Researcher: The target is a bacterial reactive intermediate/imine deaminase: MPDSATPNATERGDTMHLRNSPDLIQPLGHYSHVAIHGGLVYVSGQLPVDRHGTALSDQAFDVQARQVLHNLDRCLITADTDRSRLVSVTVYVTDVGQWPTFDAIYADWIGQHRPARAVTGASRLHYGAAVEVQAVAALS

The starting nanobody, numbered sequentially along its chain, is: QLQLVESGGGLVQAGGSMRLSCAASGSIKNKYMGWHRQAPGKQRELVAAILFDSTFYDDSVKGRFTISRDNTKNTVYLQMNSLKVEDTAVYYCARGATENGENTYWGQGTQVTVSS

Predicted structure:
Amino acid sequence: MPDSATPNATERGDTMHLRNSPDLIQPLGHYSHVAIHGGLVYVSGQLPVDRHGTALSDQAFDVQARQVLHNLDRCLITADTDRSRLVSVTVYVTDVGQWPTFDAIYADWIGQHRPARAVTGASRLHYGAAVEVQAVAALS
Amino acid sequence: QLQLVESGGGLVQAGGSMRLSCAASGSIKNKYMGWHRQAPGKQRELVAAILFDSTFYDDSVKGRFTISRDNTKNTVYLQMNSLKVEDTAVYYCARGATENGENTYWGQGTQVTVSS
Repeated sequence: MPDSATPNATERGDTMHLRNSPDLIQPLGHYSHVAIHGGLVYVSGQLPVDRHGTALSDQAFDVQARQVLHNLDRCLITADTDRSRLVSVTVYVTDVGQWPTFDAIYADWIGQHRPARAVTGASRLHYGAAVEVQAVAALS
Repeated sequence: QLQLVESGGGLVQAGGSMRLSCAASGSIKNKYMGWHRQAPGKQRELVAAILFDSTFYDDSVKGRFTISRDNTKNTVYLQMNSLKVEDTAVYYCARGATENGENTYWGQGTQVTVSS
């Protein structure tokens, strides 16, 4: 009965793993919450939908921003990593005037870590959201 | 507290069509709503879901089933066409749809039986 302690070549970084967070609503479309490949975790854009399935688009920007970062945390946990391993963070906002509010919330959330970051305006986001975040993280 | 009541199930011949309805006691406008099904001896599985204009369909029903909603009636629909014997199950309306079923509010279910 063959057992191997050494994974074959396809398991050493050639393999893509797709996972969804058990704590978030299931994806509505042809995507996964995270894709893991080559030692990196690619996190799909997170929108301000809570774990009960309520879209928070009618809430204040700060409520939406906190929910998006929470959802990002749940995605990272699903990939067995965390925010201290973030490599790149891309932030989409429908009103760039809200950037200082987002930045304050993000600064408190990210702490001392300084990953690559982009912030850009978007004319509209899904569900009428004010903010969306996608990210890349390293595996732990 | 949200109440969900399914209706429209019953017996149908294979190849036939049926529409399920789910009446909610409160607003569903910004809610992730879904239809799940549970065949005898099987686990409950997500069949279709909707949030605003975004939809999801399990591969086994894609192209045959259509989820929709009427926010003024707080009602979610599942139009089922080209029904197969394998679609036989109890169908549940739900708010929320995490993979583990937590934080999901369920209706009581409606039986759909597809005969050959």

Modeller: Every structure and effect here is predicted, and none rests on a binding measurement.

Researcher: Would the binder swap N100D compromise its hold on the target?

Modeller: Unlikely; the predicted hold stays about the same. In CDR3, both asparagine and aspartate only graze target Pro22, so the added charge has no evident partner. The starting design remains the current lead.

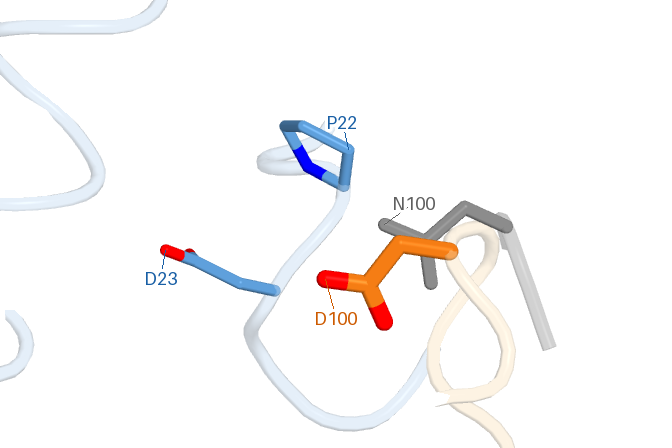
N100D near target Pro22 and Asp23, with the old side chain gray, the new one orange and target residues blue. Throughout, dashed lines are the polar contacts of just the one model drawn; some don't hold up in repeat predictions, and the text doesn't count them.

Researcher: Would you keep or drop the mutant with T55Y and N103Q?

Modeller: Drop it; predicted binding suffers badly. Binder Thr55 in CDR2 only skims target Leu28 and Gly29, while Asn103 in CDR3 rests against target Arg51 and His52. Both replacements are larger, but the mutant cannot be placed reliably on the target, so its contacts cannot show which swap is responsible.

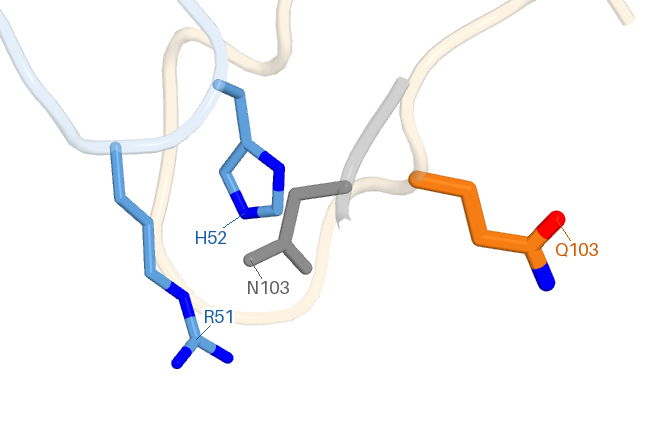
N103Q near target Arg51 and His52, with the mutant laid onto the earlier design's pose.

Researcher: Before I put N30Y on the order sheet, does it hurt binding?

Modeller: No, it is predicted to be neutral, so the current lead stands. This CDR1 position keeps its backbone hydrogen bond with target Ala55. Tyrosine trades a second bond to that residue for contact with target Ala55 and Asp58, while binder Phe52 loses touch with the same alanine. Gains and losses may cancel.

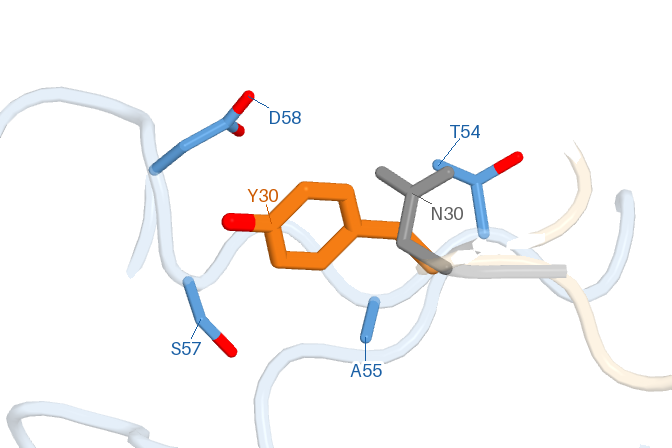
N30Y beside target Thr54, Ala55, Ser57 and Asp58.

Researcher: Would F56R together with N100D loosen the hold?

Modeller: Unlikely; the modelled hold tightens, and this mutant becomes the current lead. In CDR2, Arg56 keeps phenylalanine's contact with target Leu28 and adds a hydrogen bond to the backbone of target Pro27, as its long stem and polar tip allow. Binder Asp100 now forms a salt bridge with target Arg51, a backbone hydrogen bond with target Pro22 and a contact with target Asp23. N100D alone is neutral, which suggests that F56R is needed, though the two may cooperate.

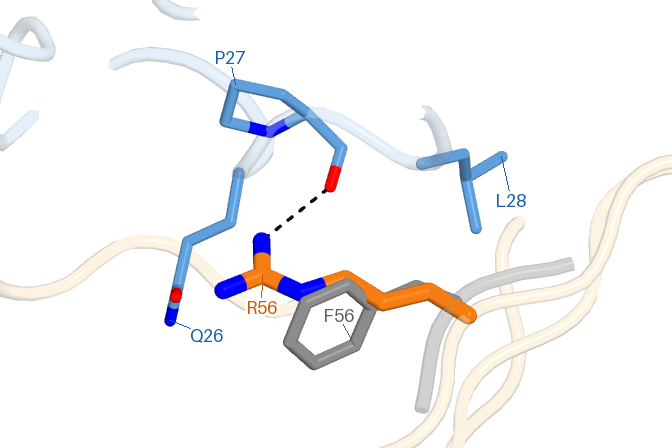
F56R beside target Gln26, Pro27 and Leu28.

Researcher: Is E102F one to keep or drop?

Modeller: Either way; computed binding hardly shifts, and the current lead stays. Glu102 in CDR3 only brushes target Arg51, and phenylalanine finds no lasting partner. Binder Asp100 loses its salt bridge, suggesting that this pairing is dispensable.

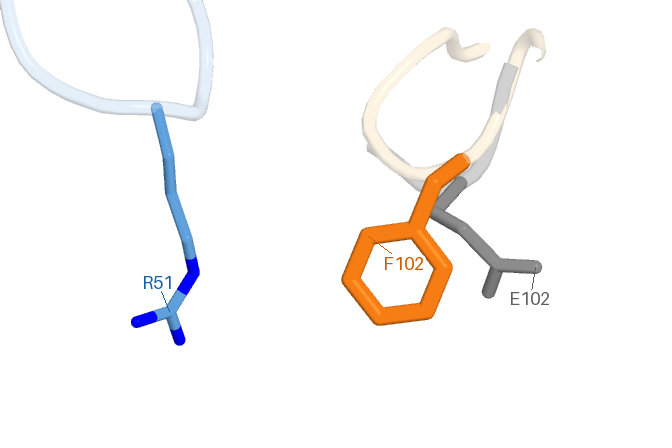
E102F with target Arg51.

Researcher: Before I order F52L with T98W, does the pair hurt binding?

Modeller: Yes, predicted binding is far worse, so neither carries forward. In CDR2, Leu52 keeps phenylalanine's contact with target Tyr127 but loses target Ala55. In CDR3, Thr98 meets target Asp23 and Leu24, while tryptophan also reaches target Pro22, Ile25 and Arg51. Binder Ala97 loses its hydrogen bonds to target Gln26. The bulky ring may distort the loop despite touching more of the target, but the two swaps' effects cannot be separated.

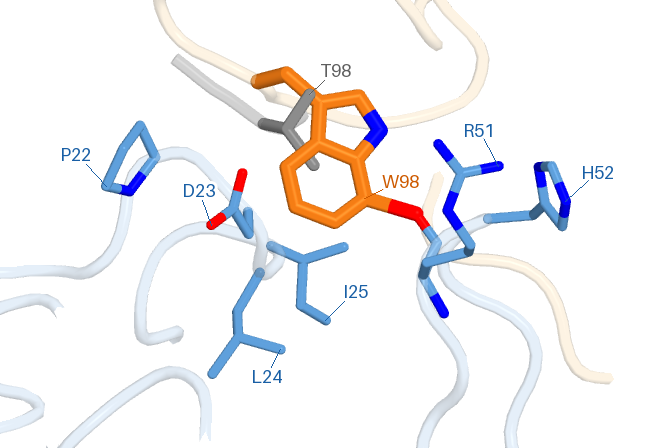
T98W among target Pro22, Asp23, Leu24, Ile25, Arg51 and His52.

Researcher: Is Y32L likely to compromise the hold?

Modeller: No, the hold is expected to tighten, making this the current lead. In CDR1, leucine preserves tyrosine's contacts with target Ile25, Leu28 and Gly53, including the backbone bond to the glycine, but gives up a hydrogen bond to target Gln26. Binder Asp53 and Ser54 gain hydrogen bonds to target His126 and Tyr127, respectively. A smaller hydrophobic side chain may let CDR2 settle better, even though binder Lys31 and Ala97 lose contacts.

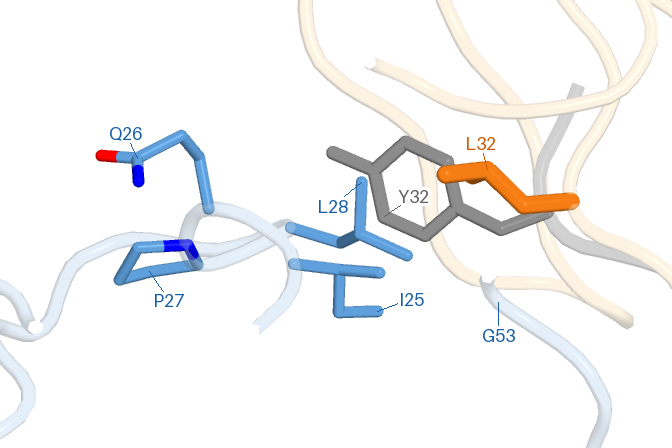
Y32L beside target Ile25, Gln26, Pro27, Leu28 and Gly53.

Researcher: Would you keep K31Y with G101D, or drop them?

Modeller: Keep them; predicted binding improves, and both join the current lead. In CDR1, Lys31 only grazes target Gly53 and Thr54, whereas tyrosine lies against the threonine. In CDR3, Gly101 has no stable partner, but aspartate touches and hydrogen-bonds to target His52, which binder Ala97 now engages too. Either swap, or both, could supply the gain.

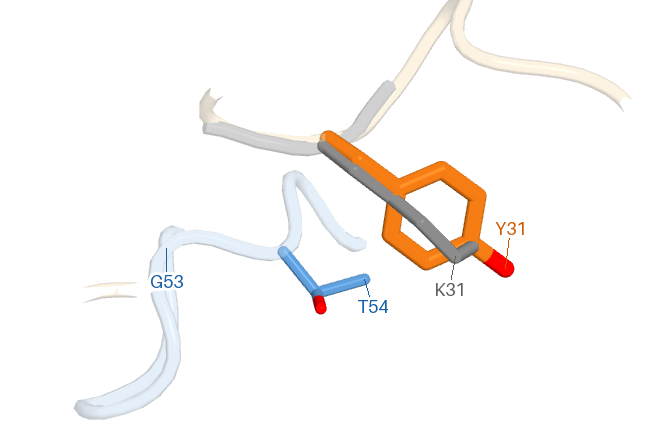
K31Y beside target Gly53 and Thr54.

Researcher: If E99T with E102P goes on the order sheet, does binding suffer?

Modeller: No, the prediction is essentially neutral. Neither CDR3 position makes sustained contact with the target before or after, which probably explains the tolerance. The current lead is unchanged.

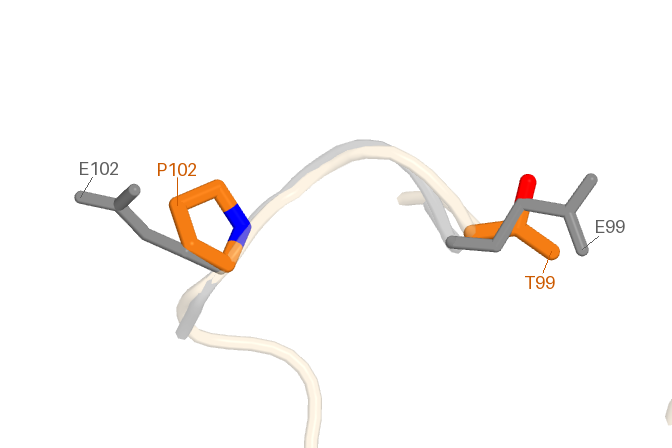
E99T and E102P, with no target residue close enough to be drawn.

Researcher: Would Y31T with R56H weaken the hold?

Modeller: Yes, the modelled hold weakens, so the current lead stays. Binder Thr31 makes only glancing contact with target Thr54, where tyrosine sits snugly. Binder His56 keeps arginine's contacts with target Gln26 and Leu28 and adds a hydrogen bond to the glutamine, but binder Ala97 loses its backbone bond with target His52. The losses may outweigh the new bond, though neither swap is isolated.

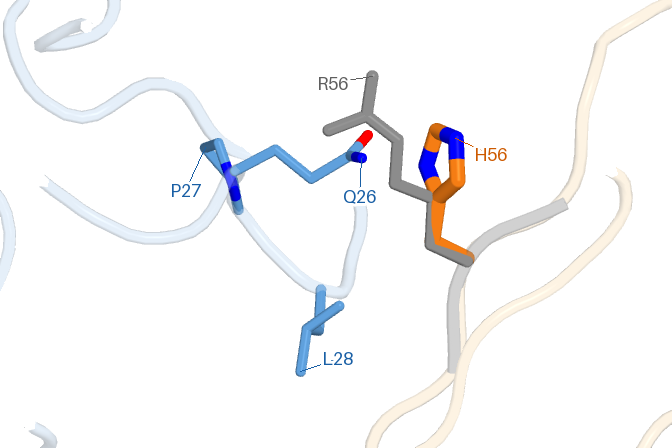
R56H beside target Gln26, Pro27 and Leu28.

Researcher: Keep or drop N30H with Y31R?

Modeller: Either way; predicted binding is similar, and the current lead stands. Binder His30 retains the backbone bond with target Ala55 and leans on target Asp58 instead of hydrogen-bonding to it. Binder Arg31 maintains contact with target Thr54 and adds a hydrogen bond, so an aromatic ring seems optional there.

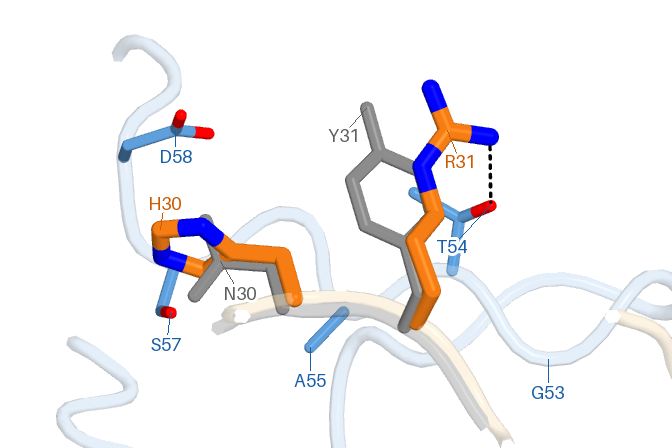
N30H and Y31R beside target Gly53, Thr54, Ala55, Ser57 and Asp58.

Researcher: Before I order N30H with N103D, does that combination hurt binding?

Modeller: No, it is computed to be neutral and is not carried forward. Binder His30 again keeps the backbone bond with target Ala55. Binder Asp103, much like asparagine in shape, preserves both the contact and the hydrogen bond with target His52.

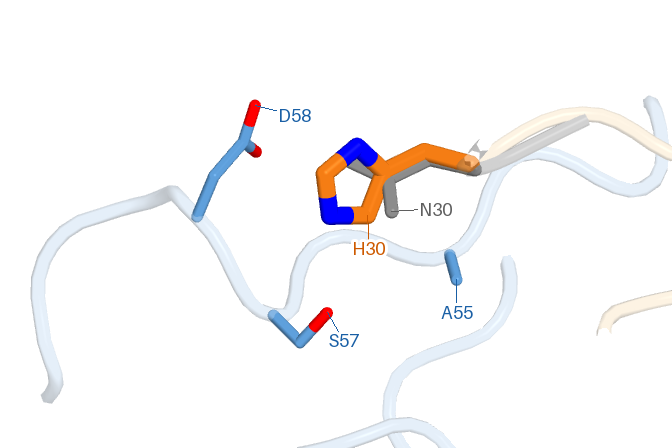
N30H beside target Ala55, Ser57 and Asp58.

Researcher: Would N30Y compromise the hold of the current lead?

Modeller: Unlikely; the predicted hold is about the same, so binder Asn30 stays. Tyrosine gives up the hydrogen bond to target Asp58 and lies along target Ser57 and Asp58. The backbone bond with target Ala55 survives, which may be why this position accepts such different side chains.

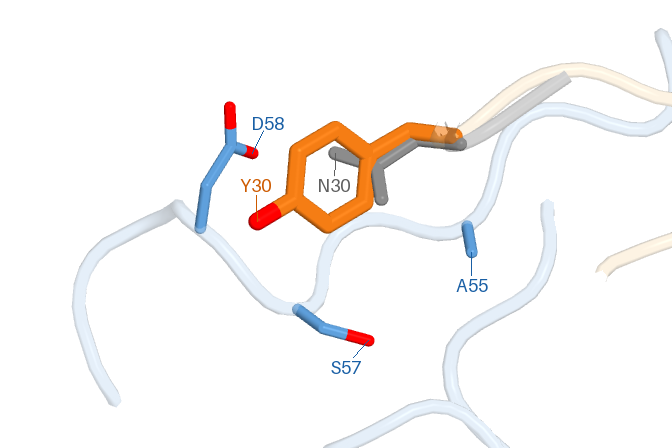
N30Y beside target Ala55, Ser57 and Asp58.

Researcher: Would you keep or drop R56Y with A97G?

Modeller: Drop that mutant; binding is predicted to suffer. Binder Tyr56 touches target Gln26 but loses arginine's contact with target Leu28. In CDR3, Ala97 bonds through its backbone to target His52, whereas glycine bonds to target Thr54. Binder Asn103 also lets go of the histidine, and binder Glu99 approaches the like-charged target Asp50. A more flexible loop may be rearranging at a cost, despite a new salt bridge from binder Glu102 to target Arg51, but either swap could be responsible.

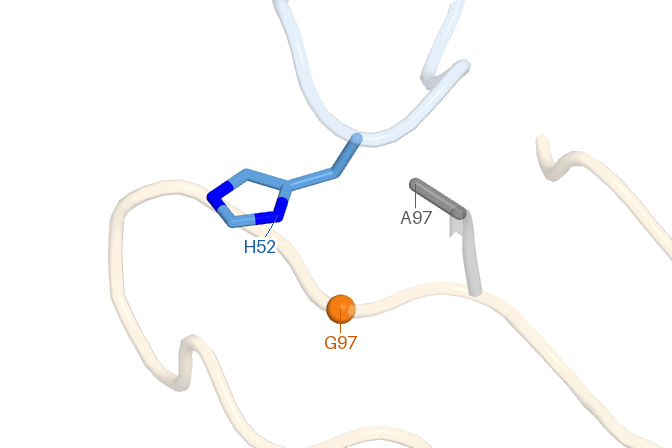
A97G near target His52, with the old binder laid onto the new pose.

Researcher: Before T55Q with N103T goes on the order sheet, does it hurt binding?

Modeller: No, expected binding is essentially unchanged, and the current lead stays. Binder Gln55 skims target Leu28 and Gly29 just as threonine does. Binder Thr103 sits less closely against target His52 than asparagine but keeps the hydrogen bond, which may suffice.

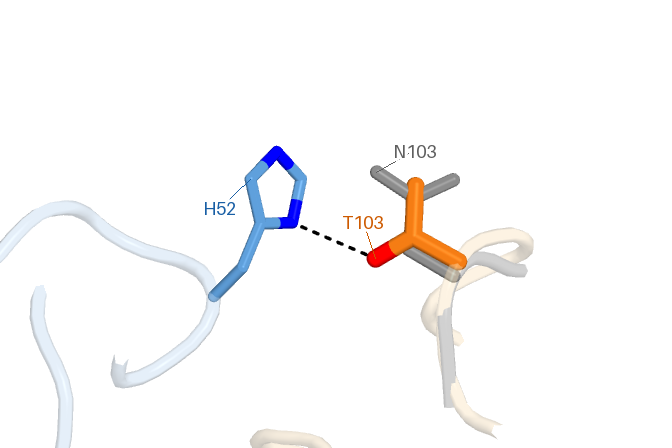
N103T beside target His52.

Researcher: Which design is best overall?

Modeller: The one carrying K31Y, Y32L, F56R, N100D and G101D, which has a confidently modelled interface and is predicted to bind far better than the start: QLQLVESGGGLVQAGGSMRLSCAASGSIKNYLMGWHRQAPGKQRELVAAILFDSTRYDDSVKGRFTISRDNTKNTVYLQMNSLKVEDTAVYYCARGATEDDENTYWGQGTQVTVSS

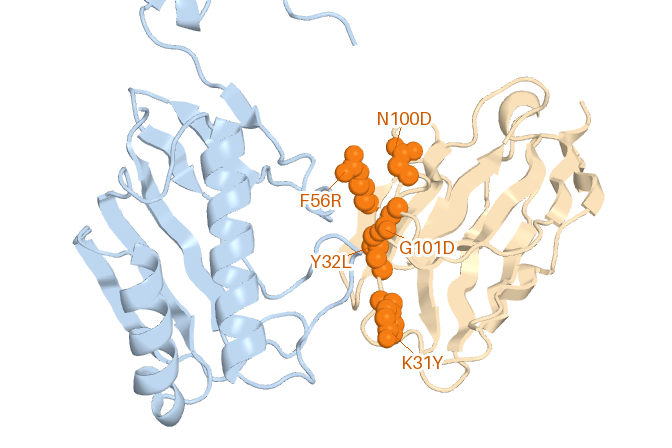
The whole final complex, with the target pale blue, the binder pale orange and side chains that differ from the start as orange spheres.

Researcher: What does this target want from a binder?

Modeller: The predictions favor hydrophobic contact with its loops, supported by hydrogen bonds. Binder Leu32 covers target Ile25 and Leu28, and is preferred over tyrosine. Binder Leu51 meets target Leu28, Val49 and Tyr127, and binder Phe52 shares that tyrosine. The binder's small polar Asp53 and Ser54 bond to target His126 and Tyr127.

The favored designs have tyrosine or arginine at binder position 31 against target Thr54, and arginine at 56 spanning target Gln26 and Leu28. They surround target His52 with binder Ala97, Asp101 and a short hydrogen-bonding side chain at 103. Binder position 30 keeps its backbone bond through several swaps, and 99 and 102 also tolerate change.

The predictions disfavor T55Y with N103Q and F52L with T98W most strongly, then Y31T with R56H and R56Y with A97G. Each warning applies to the pair, but together they suggest avoiding extra bulk at CDR3's contact points and preserving the contacts with target Leu28 and His52.